Target, the UPF0223 protein H1Z91_10450 from Bacillota: MQEYQYPLDLDWTTDEMVIVMKMWEDLERANEKGINNEAFLKTYQQFKTVVKSIGEEKRLGREFEKASGYSLYRTVQQAKKNPNKNLRMNG

Starting nanobody: QGQLVESGGGLVQPGGSLRLSCADAGDISGSLFLAWYRQAPGKERELVARIRIFGYTNYADFVKGRFTISRDNAKSTLYLQMNSLKPEDTAMYYCARLRGYTTRPSAIAYWGQGTRVTVSA

The predicted pose of the binder on its target:
Amino acid sequence: MQEYQYPLDLDWTTDEMVIVMKMWEDLERANEKGINNEAFLKTYQQFKTVVKSIGEEKRLGREFEKASGYSLYRTVQQAKKNPNKNLRMNG
Amino acid sequence: QGQLVESGGGLVQPGGSLRLSCADAGDISGSLFLAWYRQAPGKERELVARIRIFGYTNYADFVKGRFTISRDNAKSTLYLQMNSLKPEDTAMYYCARLRGYTTRPSAIAYWGQGTRVTVSA
């Protein structure tokens, strides 16, 4: 099991932090045990309500990928291809 | 800051079961990452299981479906249900709380004193 820190922003409210932490947890699921694509995309849509700019999303996604090896961008793109299937990204 | 107290260890025969508990007066319900570690005599402390705030769990390969980690936020308690115990599971078992938003066991982790599990004929 890998060790790393989840990206965070101290300016987030408690509710915003919870939403973003769910995104990171589901990104781990998608890249490890697997997750339903529709559920993953629902989490992603909630994440976008907190992280509204594409620039900030890319920055956070790169930070998480540097730490974990898991790409938010690639995982989202794969989930969108087959929304009615389960997603499990290969390591 | 909360004191982690493990309980539920003991002596069991191979194939037996134990349920370990870890209580924390303060912080367990708010912790993003909770874990069980174990240390057998002469070995390094090793991760057994980890649970995240939204229920995503990971298990070491040696668990092979025999153990279940769970958390009860209402009781501020972490559990490890251990079934089909083997002599190789003999160890001190520790619960751990990782501070902040990190999965690093080398980060500032808060450890309990441990509970001994002995599996022998």
């Amino acid at each position: 099991m890998q060790e790393y820190q989840y990206p965070l922003d101290l300016d987030w409210t408690t509710d915003e932090m919870v939403i973003v932490m769910k995104m990171w947890e589901d990104l781990e699921r998608a890249n490890e045990k697997g997750i339903n694509n529709e559920a993953f995309l629902k989490t992603y849509q909630q994440f976008k309500t907190v992280v509204k700019s594409i620039g900030e999303e890319k920055r956070l996604g790169r930070e998480f990928e540097k730490a974990s090896g898991y790409s938010l961008y690639r995982t989202v793109q794969q989930a969108k291809k087959n929304p009615n299937k389960n997603l499990r990204m290969n390591g | 800051q909360g004191q982690l107290v493990e309980s539920g260890g003991g002596l069991v025969q191979p194939g037996g079961s134990l349920r370990l508990s870890c209580a924390d007066a303060g912080d367990i319900s708010g912790s993003l990452f909770l874990a069980w570690y174990r240390q057998a005599p002469g070995k390094e402390r090793e991760l057994v299981a980890r649970i995240r705030i939204f229920g995503y769990t990971n298990y070491a390969d040696f668990v092979k479906g025999r153990f279940t980690i769970s958390r009860d936020n209402a009781k501020s308690t972490l559990y490890l249900q251990m079934n089909s115990l083997k002599p190789e599971d003999t160890a001190m078992y520790y619960c751990a709380r990782l501070r902040g938003y990190t999965t690093r066991p080398s980060a500032i982790a808060y450890w309990g004193q441990g509970t001994r599990v002995t599996v022998s004929a």

The site comprised the target's N-terminal loop, M1 to Y6, and a helical surface from T14 to K33, where nonpolar M17, V18 and M21 adjoined a run of charged residues. The binder began with CDR2 along the charged run and CDR3 mainly along the loop. Residues are numbered sequentially along each chain, not by an antibody scheme. All structures and binding outcomes here were computed predictions, and none was measured experimentally.

The first mutant changed binder R to W at position 50 and Y to S at position 56, both in CDR2. Predicted affinity fell, and the starting design remained the incumbent, the best so far. R50 had rested against target M1, while Y56 had spanned target E25, E28, R29, E32 and K33, hydrogen bonding to E32. The mutant could not be placed reliably. Serine probably covered too little surface, though the bulky tryptophan may also have interfered.

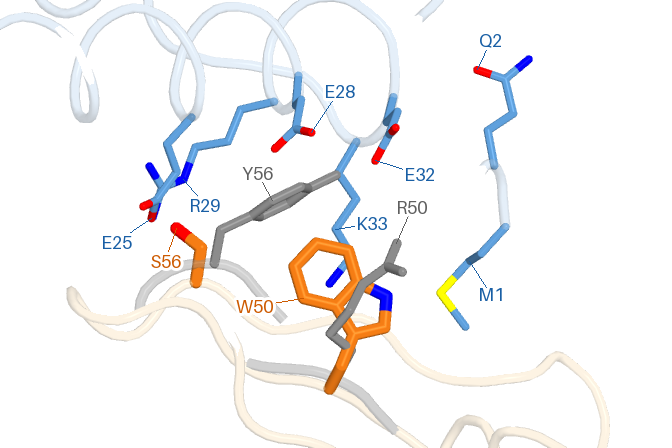
R to W at position 50 and Y to S at position 56, overlaid on the earlier pose, with old side chains gray, new ones orange, and target residues including M1, E25 and E32 blue. In every panel, a dashed line is a polar contact in that particular model; some don't hold up in repeat predictions, and the text doesn't count them.

Next came I to H at position 53 with Y to R at position 56. The modelled interaction got weaker. Binder I53 had only grazed target E25, whereas Y56 had made broad contact. Arginine might seem suited to the target's glutamates, but target R29 and K33 could repel it. No dependable pose emerged to test that reading.

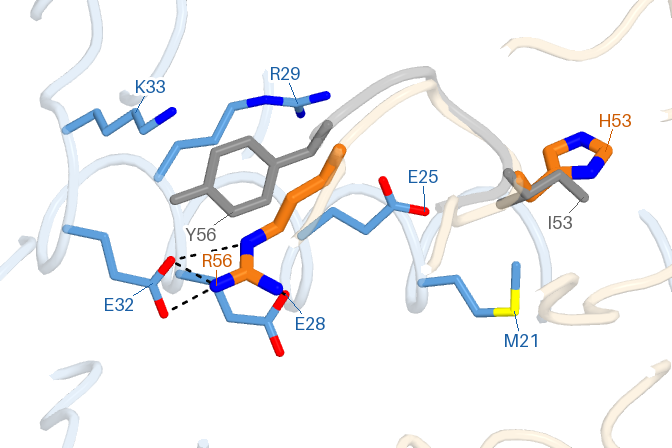
I to H at position 53 and Y to R at position 56, near target M21, E25, R29 and E32.

A single edit, I to L at position 53, improved predicted binding. The binder backbone at this position now hydrogen bonded to target E25. Leucine branches farther from the main chain than isoleucine, which may have let CDR2 settle against the helix. This mutant became the incumbent.

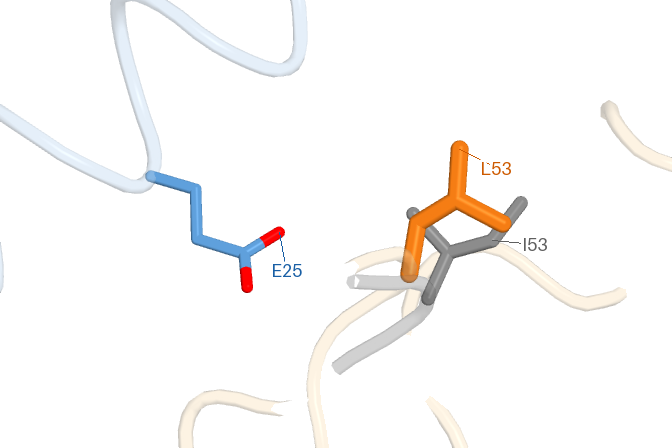
I to L at position 53, beside target E25.

Pairing Y to S at position 56 with T to S at position 102, in CDR3, was predicted to be severely damaging. Binder T102 had only brushed target Q5 and L8, so removing the Y56 ring from the charged helix was the likelier cause. The edits were not separated, however, and the mutant's placement was uncertain.

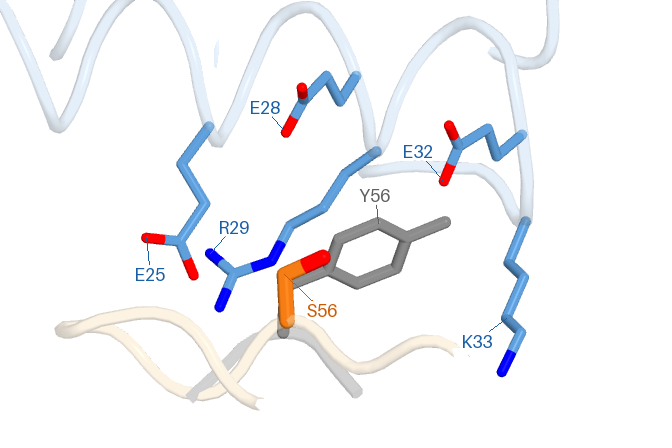
Y to S at position 56, with target E25, E28, R29, E32 and K33.

With R to K at position 52 and Y to W at position 101, predicted affinity fell sharply. Binder R52 had formed salt bridges with target E3 and E28 and a hydrogen bond with Y6, while binder Y101 had leaned on target L8 and M17. No convincing complex was obtained. Lysine keeps the charge but lacks arginine's flat, multi-donor head, a possible cost that could not be separated from the tryptophan's effect.

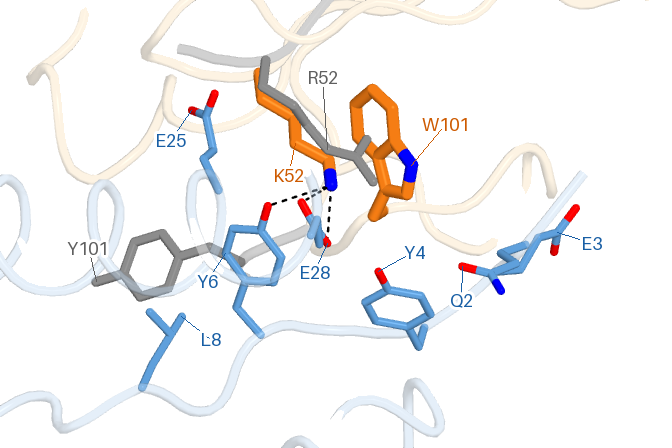
R to K at position 52 and Y to W at position 101, with target E3, Y6, L8 and E28.

The following mutant combined T to A at position 57 with Y to W at position 101. The modelled interaction got much stronger, and both edits entered the incumbent. Binder position 57 lost its backbone hydrogen bond to target K33. In a shifted pose, W101 left target L8 and M17 to lie against Y4, pairing with it backbone to backbone. Binder S29 and L32 gained contact with target M17, and R52 added packing against target E28. Releasing one anchor may have helped another form, though neither edit was tried alone. Since tryptophan could be accommodated, suspicion for the previous result moved toward the lysine.

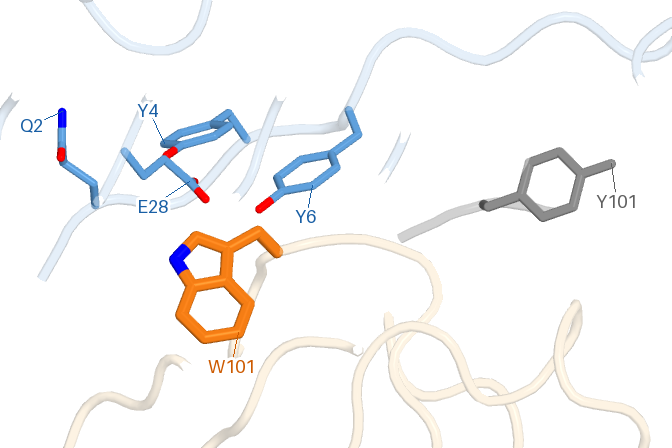
Y to W at position 101, with the old binder overlaid on the new pose, near target Q2, Y4 and Y6.

On this new background, Y to S at position 56 and T to S at position 102 were repeated. Predicted binding was greatly reduced. Binder Y56 had still covered the charged helix, and T102 had by now acquired a hydrogen bond to target E3. Either serine could have cost contact, but the mutant had no trustworthy pose to inspect.

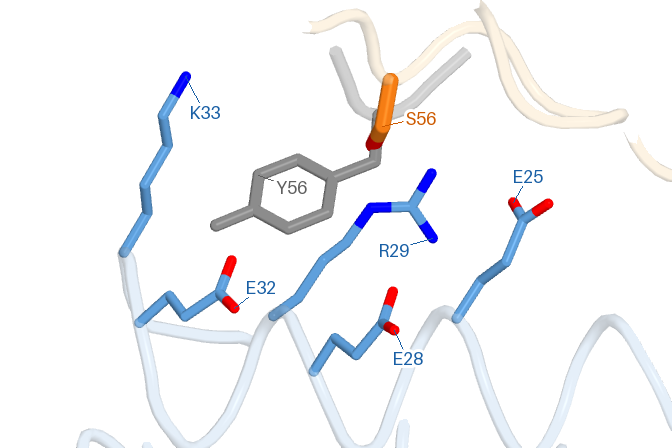
Y to S at position 56, facing target E25, E28, R29, E32 and K33.

In CDR1, S to V at position 31 was predicted to be strongly deleterious. Neither residue touched the target consistently, yet binder S29 and L32 lost target M17, and binder L53 lost target M21. The effect seemed indirect, perhaps because the branched valine reshaped the loop beside the nonpolar patch.

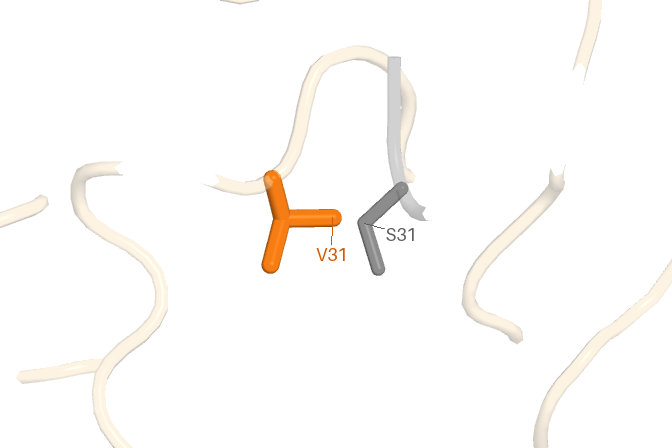
S to V at position 31, with no target residue near enough to draw.

Changing T to Y at position 103 lowered predicted affinity. Binder T103 had hydrogen bonded to target E3 through both backbone and side chain, while the tyrosine found no lasting partner. The pose shifted, bringing binder W101 onto target M17 as S29, L32 and L53 lost contacts with the target's methionines. The larger ring apparently did not fit this version of CDR3.

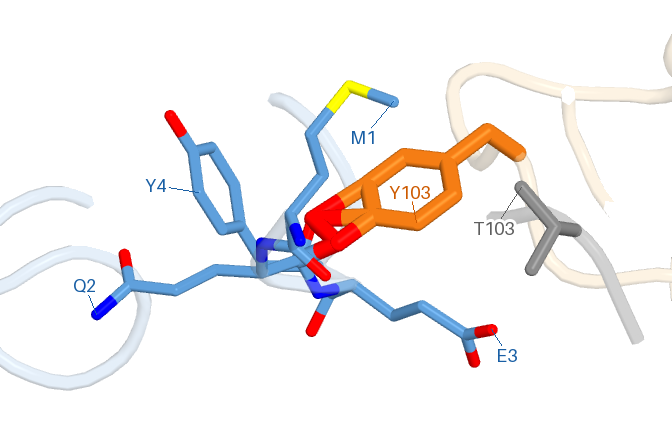
T to Y at position 103, alongside target M1, Q2, E3 and Y4.

Another mutant carried L to I at position 53 and R to L at position 104. The modelled interaction got far weaker. Binder L53 had come to sit on target V18 and M21, and R104 had lightly touched target E3. The new binding mode was unresolved. Altered branching at the nonpolar patch and loss of a positive charge near a glutamate were both plausible causes.

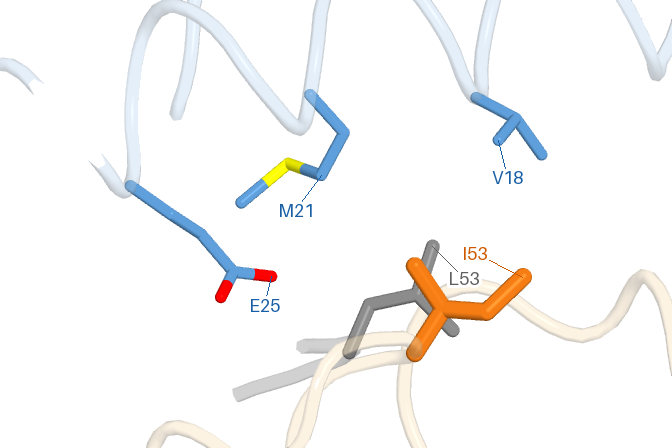
L to I at position 53, near target V18, M21 and E25.

Together, R to V at position 52 and F to Q at position 54 were predicted to be highly damaging. Binder R52 had linked target Y6 and E28, while F54 had lain against target V18, K22 and E25. Valine cannot make those polar bonds, and glutamine offers less nonpolar surface than phenylalanine. Either loss might explain why no clear pose was found.

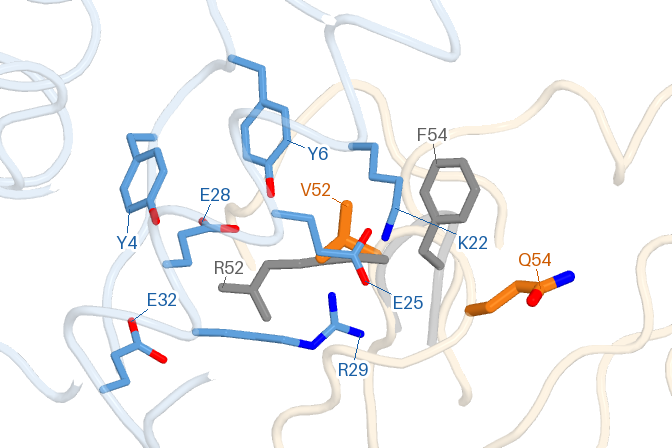
R to V at position 52 and F to Q at position 54, overlaid on the earlier pose, with target Y6, K22, E25 and E28.

After R to K at position 52 and T to S at position 102, predicted affinity fell steeply. Binder S102 kept the contacts with target E3. K52 kept the salt bridge to target E28 but lost the hydrogen bond to Y6, and binder Y56 lost its packing against target E25 and E28. This suggested that charge alone was insufficient at position 52, although the serine could have contributed.

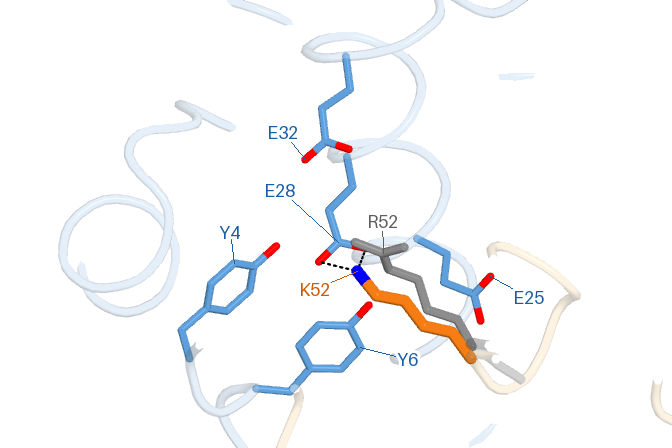
R to K at position 52, among target Y4, Y6, E25, E28 and E32.

Two CDR3 edits, G to I at position 100 and T to Y at position 103, were predicted to be beneficial and were carried forward. Binder G100 had scarcely reached target Y4 and Q5, whereas isoleucine pressed against E3 and Q5. Binder Y103 gave up threonine's hydrogen bonds but covered target M1, Q2 and E3. Tyrosine alone had been unfavorable, so I100 probably helped position it or outweighed its cost.

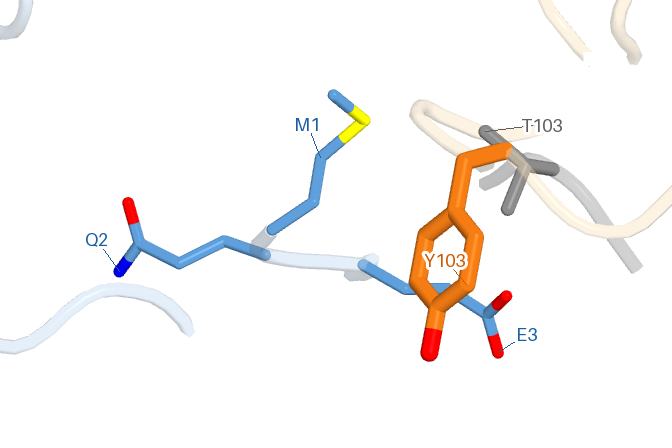
T to Y at position 103, with target M1, Q2 and E3.

The edit L to D at position 53 greatly reduced predicted binding. Leucine had covered target V18 and M21 while its backbone bonded to E25. Aspartate would put a negative charge beside both a nonpolar patch and a glutamate, a likely mismatch, though the mutant's own pose was too uncertain to read.

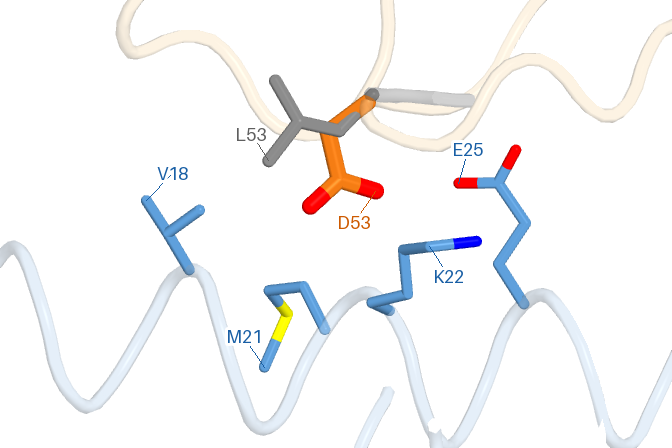
L to D at position 53, overlaid on the earlier pose, with target V18, M21, K22 and E25.

With I to V at position 108, in CDR3, predicted affinity rose, and the mutant became the incumbent. Neither side chain held a persistent target contact, and binder Y56 lost its contact with target K33. The contacts did not explain the gain.

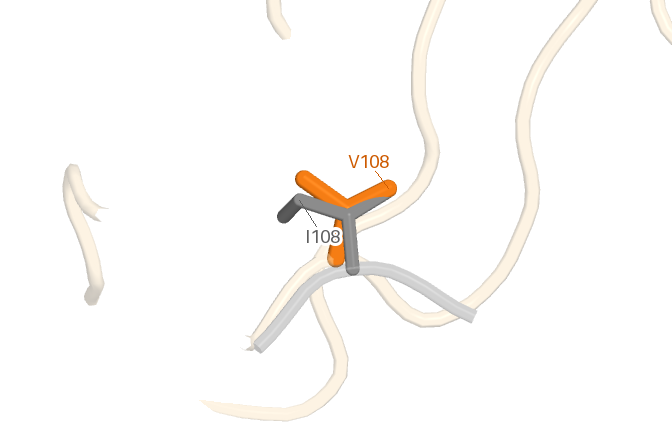
I to V at position 108, with no target residue close enough to show.

Combining R to A at position 52 with T to L at position 102 made the modelled interaction much weaker. Binder A52 only skimmed target M21, without arginine's bonds to Y6 and E28. The nanobody sat differently, with L102 away from target E3 and against E28, F64, S68 and Y70. Those new contacts apparently could not replace the two polar anchors.

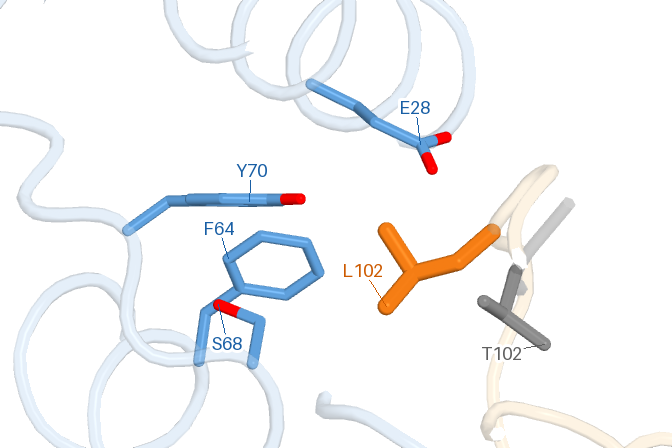
T to L at position 102, with the old binder overlaid on the new pose, near target E28, F64, S68 and Y70.

On its own, T to Y at position 102 was predicted to be strongly deleterious. Tyrosine still touched target E3 but lost threonine's hydrogen bond, presumably because its hydroxyl lay too far out. Binder Y56 regained target K33, but L32 lost target M17, and L53 lost both target M21 and its backbone bond to E25.

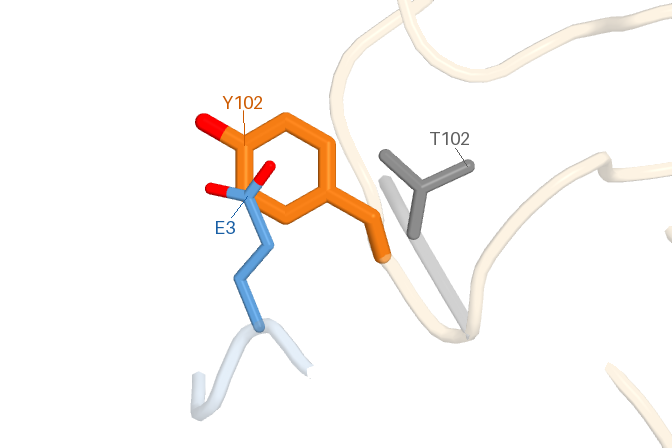
T to Y at position 102, beside target E3.

The best design therefore carried L53, A57, I100, W101, Y103 and V108. Its predicted binding was much improved over the start, and its interface was modelled with confidence.

Final nanobody: QGQLVESGGGLVQPGGSLRLSCADAGDISGSLFLAWYRQAPGKERELVARIRLFGYANYADFVKGRFTISRDNAKSTLYLQMNSLKPEDTAMYYCARLRIWTYRPSAVAYWGQGTRVTVSA

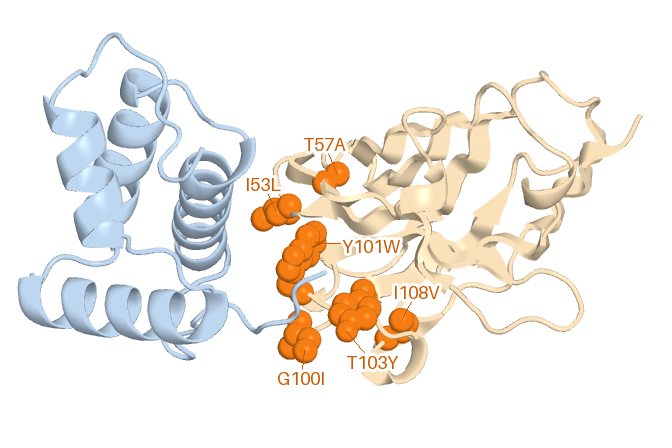
The final complex, with the target pale blue, the binder pale orange and side chains that differ from the start as orange spheres.

Against the target's helical surface, the predictions favored a CDR2 that mixed nonpolar cover with well-placed polar bonds. Binder R52 joined target Y6 to E28, binder L53 and F54 covered the area around target V18, and binder Y56 lay across the charged run with a hydrogen bond to target E32. The CDR2 backbone gripped target E25, and L32 in CDR1 covered target M17 and M21.

Along the target's N-terminal loop, they favored large binder side chains at 100, 101 and 103 around a small hydrogen-bonding threonine at 102, with R104 forming a salt bridge to target E3. Context mattered, since W101 was advantageous in company with A57, and Y103 in company with I100. The predictions argued against aspartate at 53, tyrosine at 102 and valine at 31, and against every mutant that replaced R52 or Y56, although each of those carried a second edit.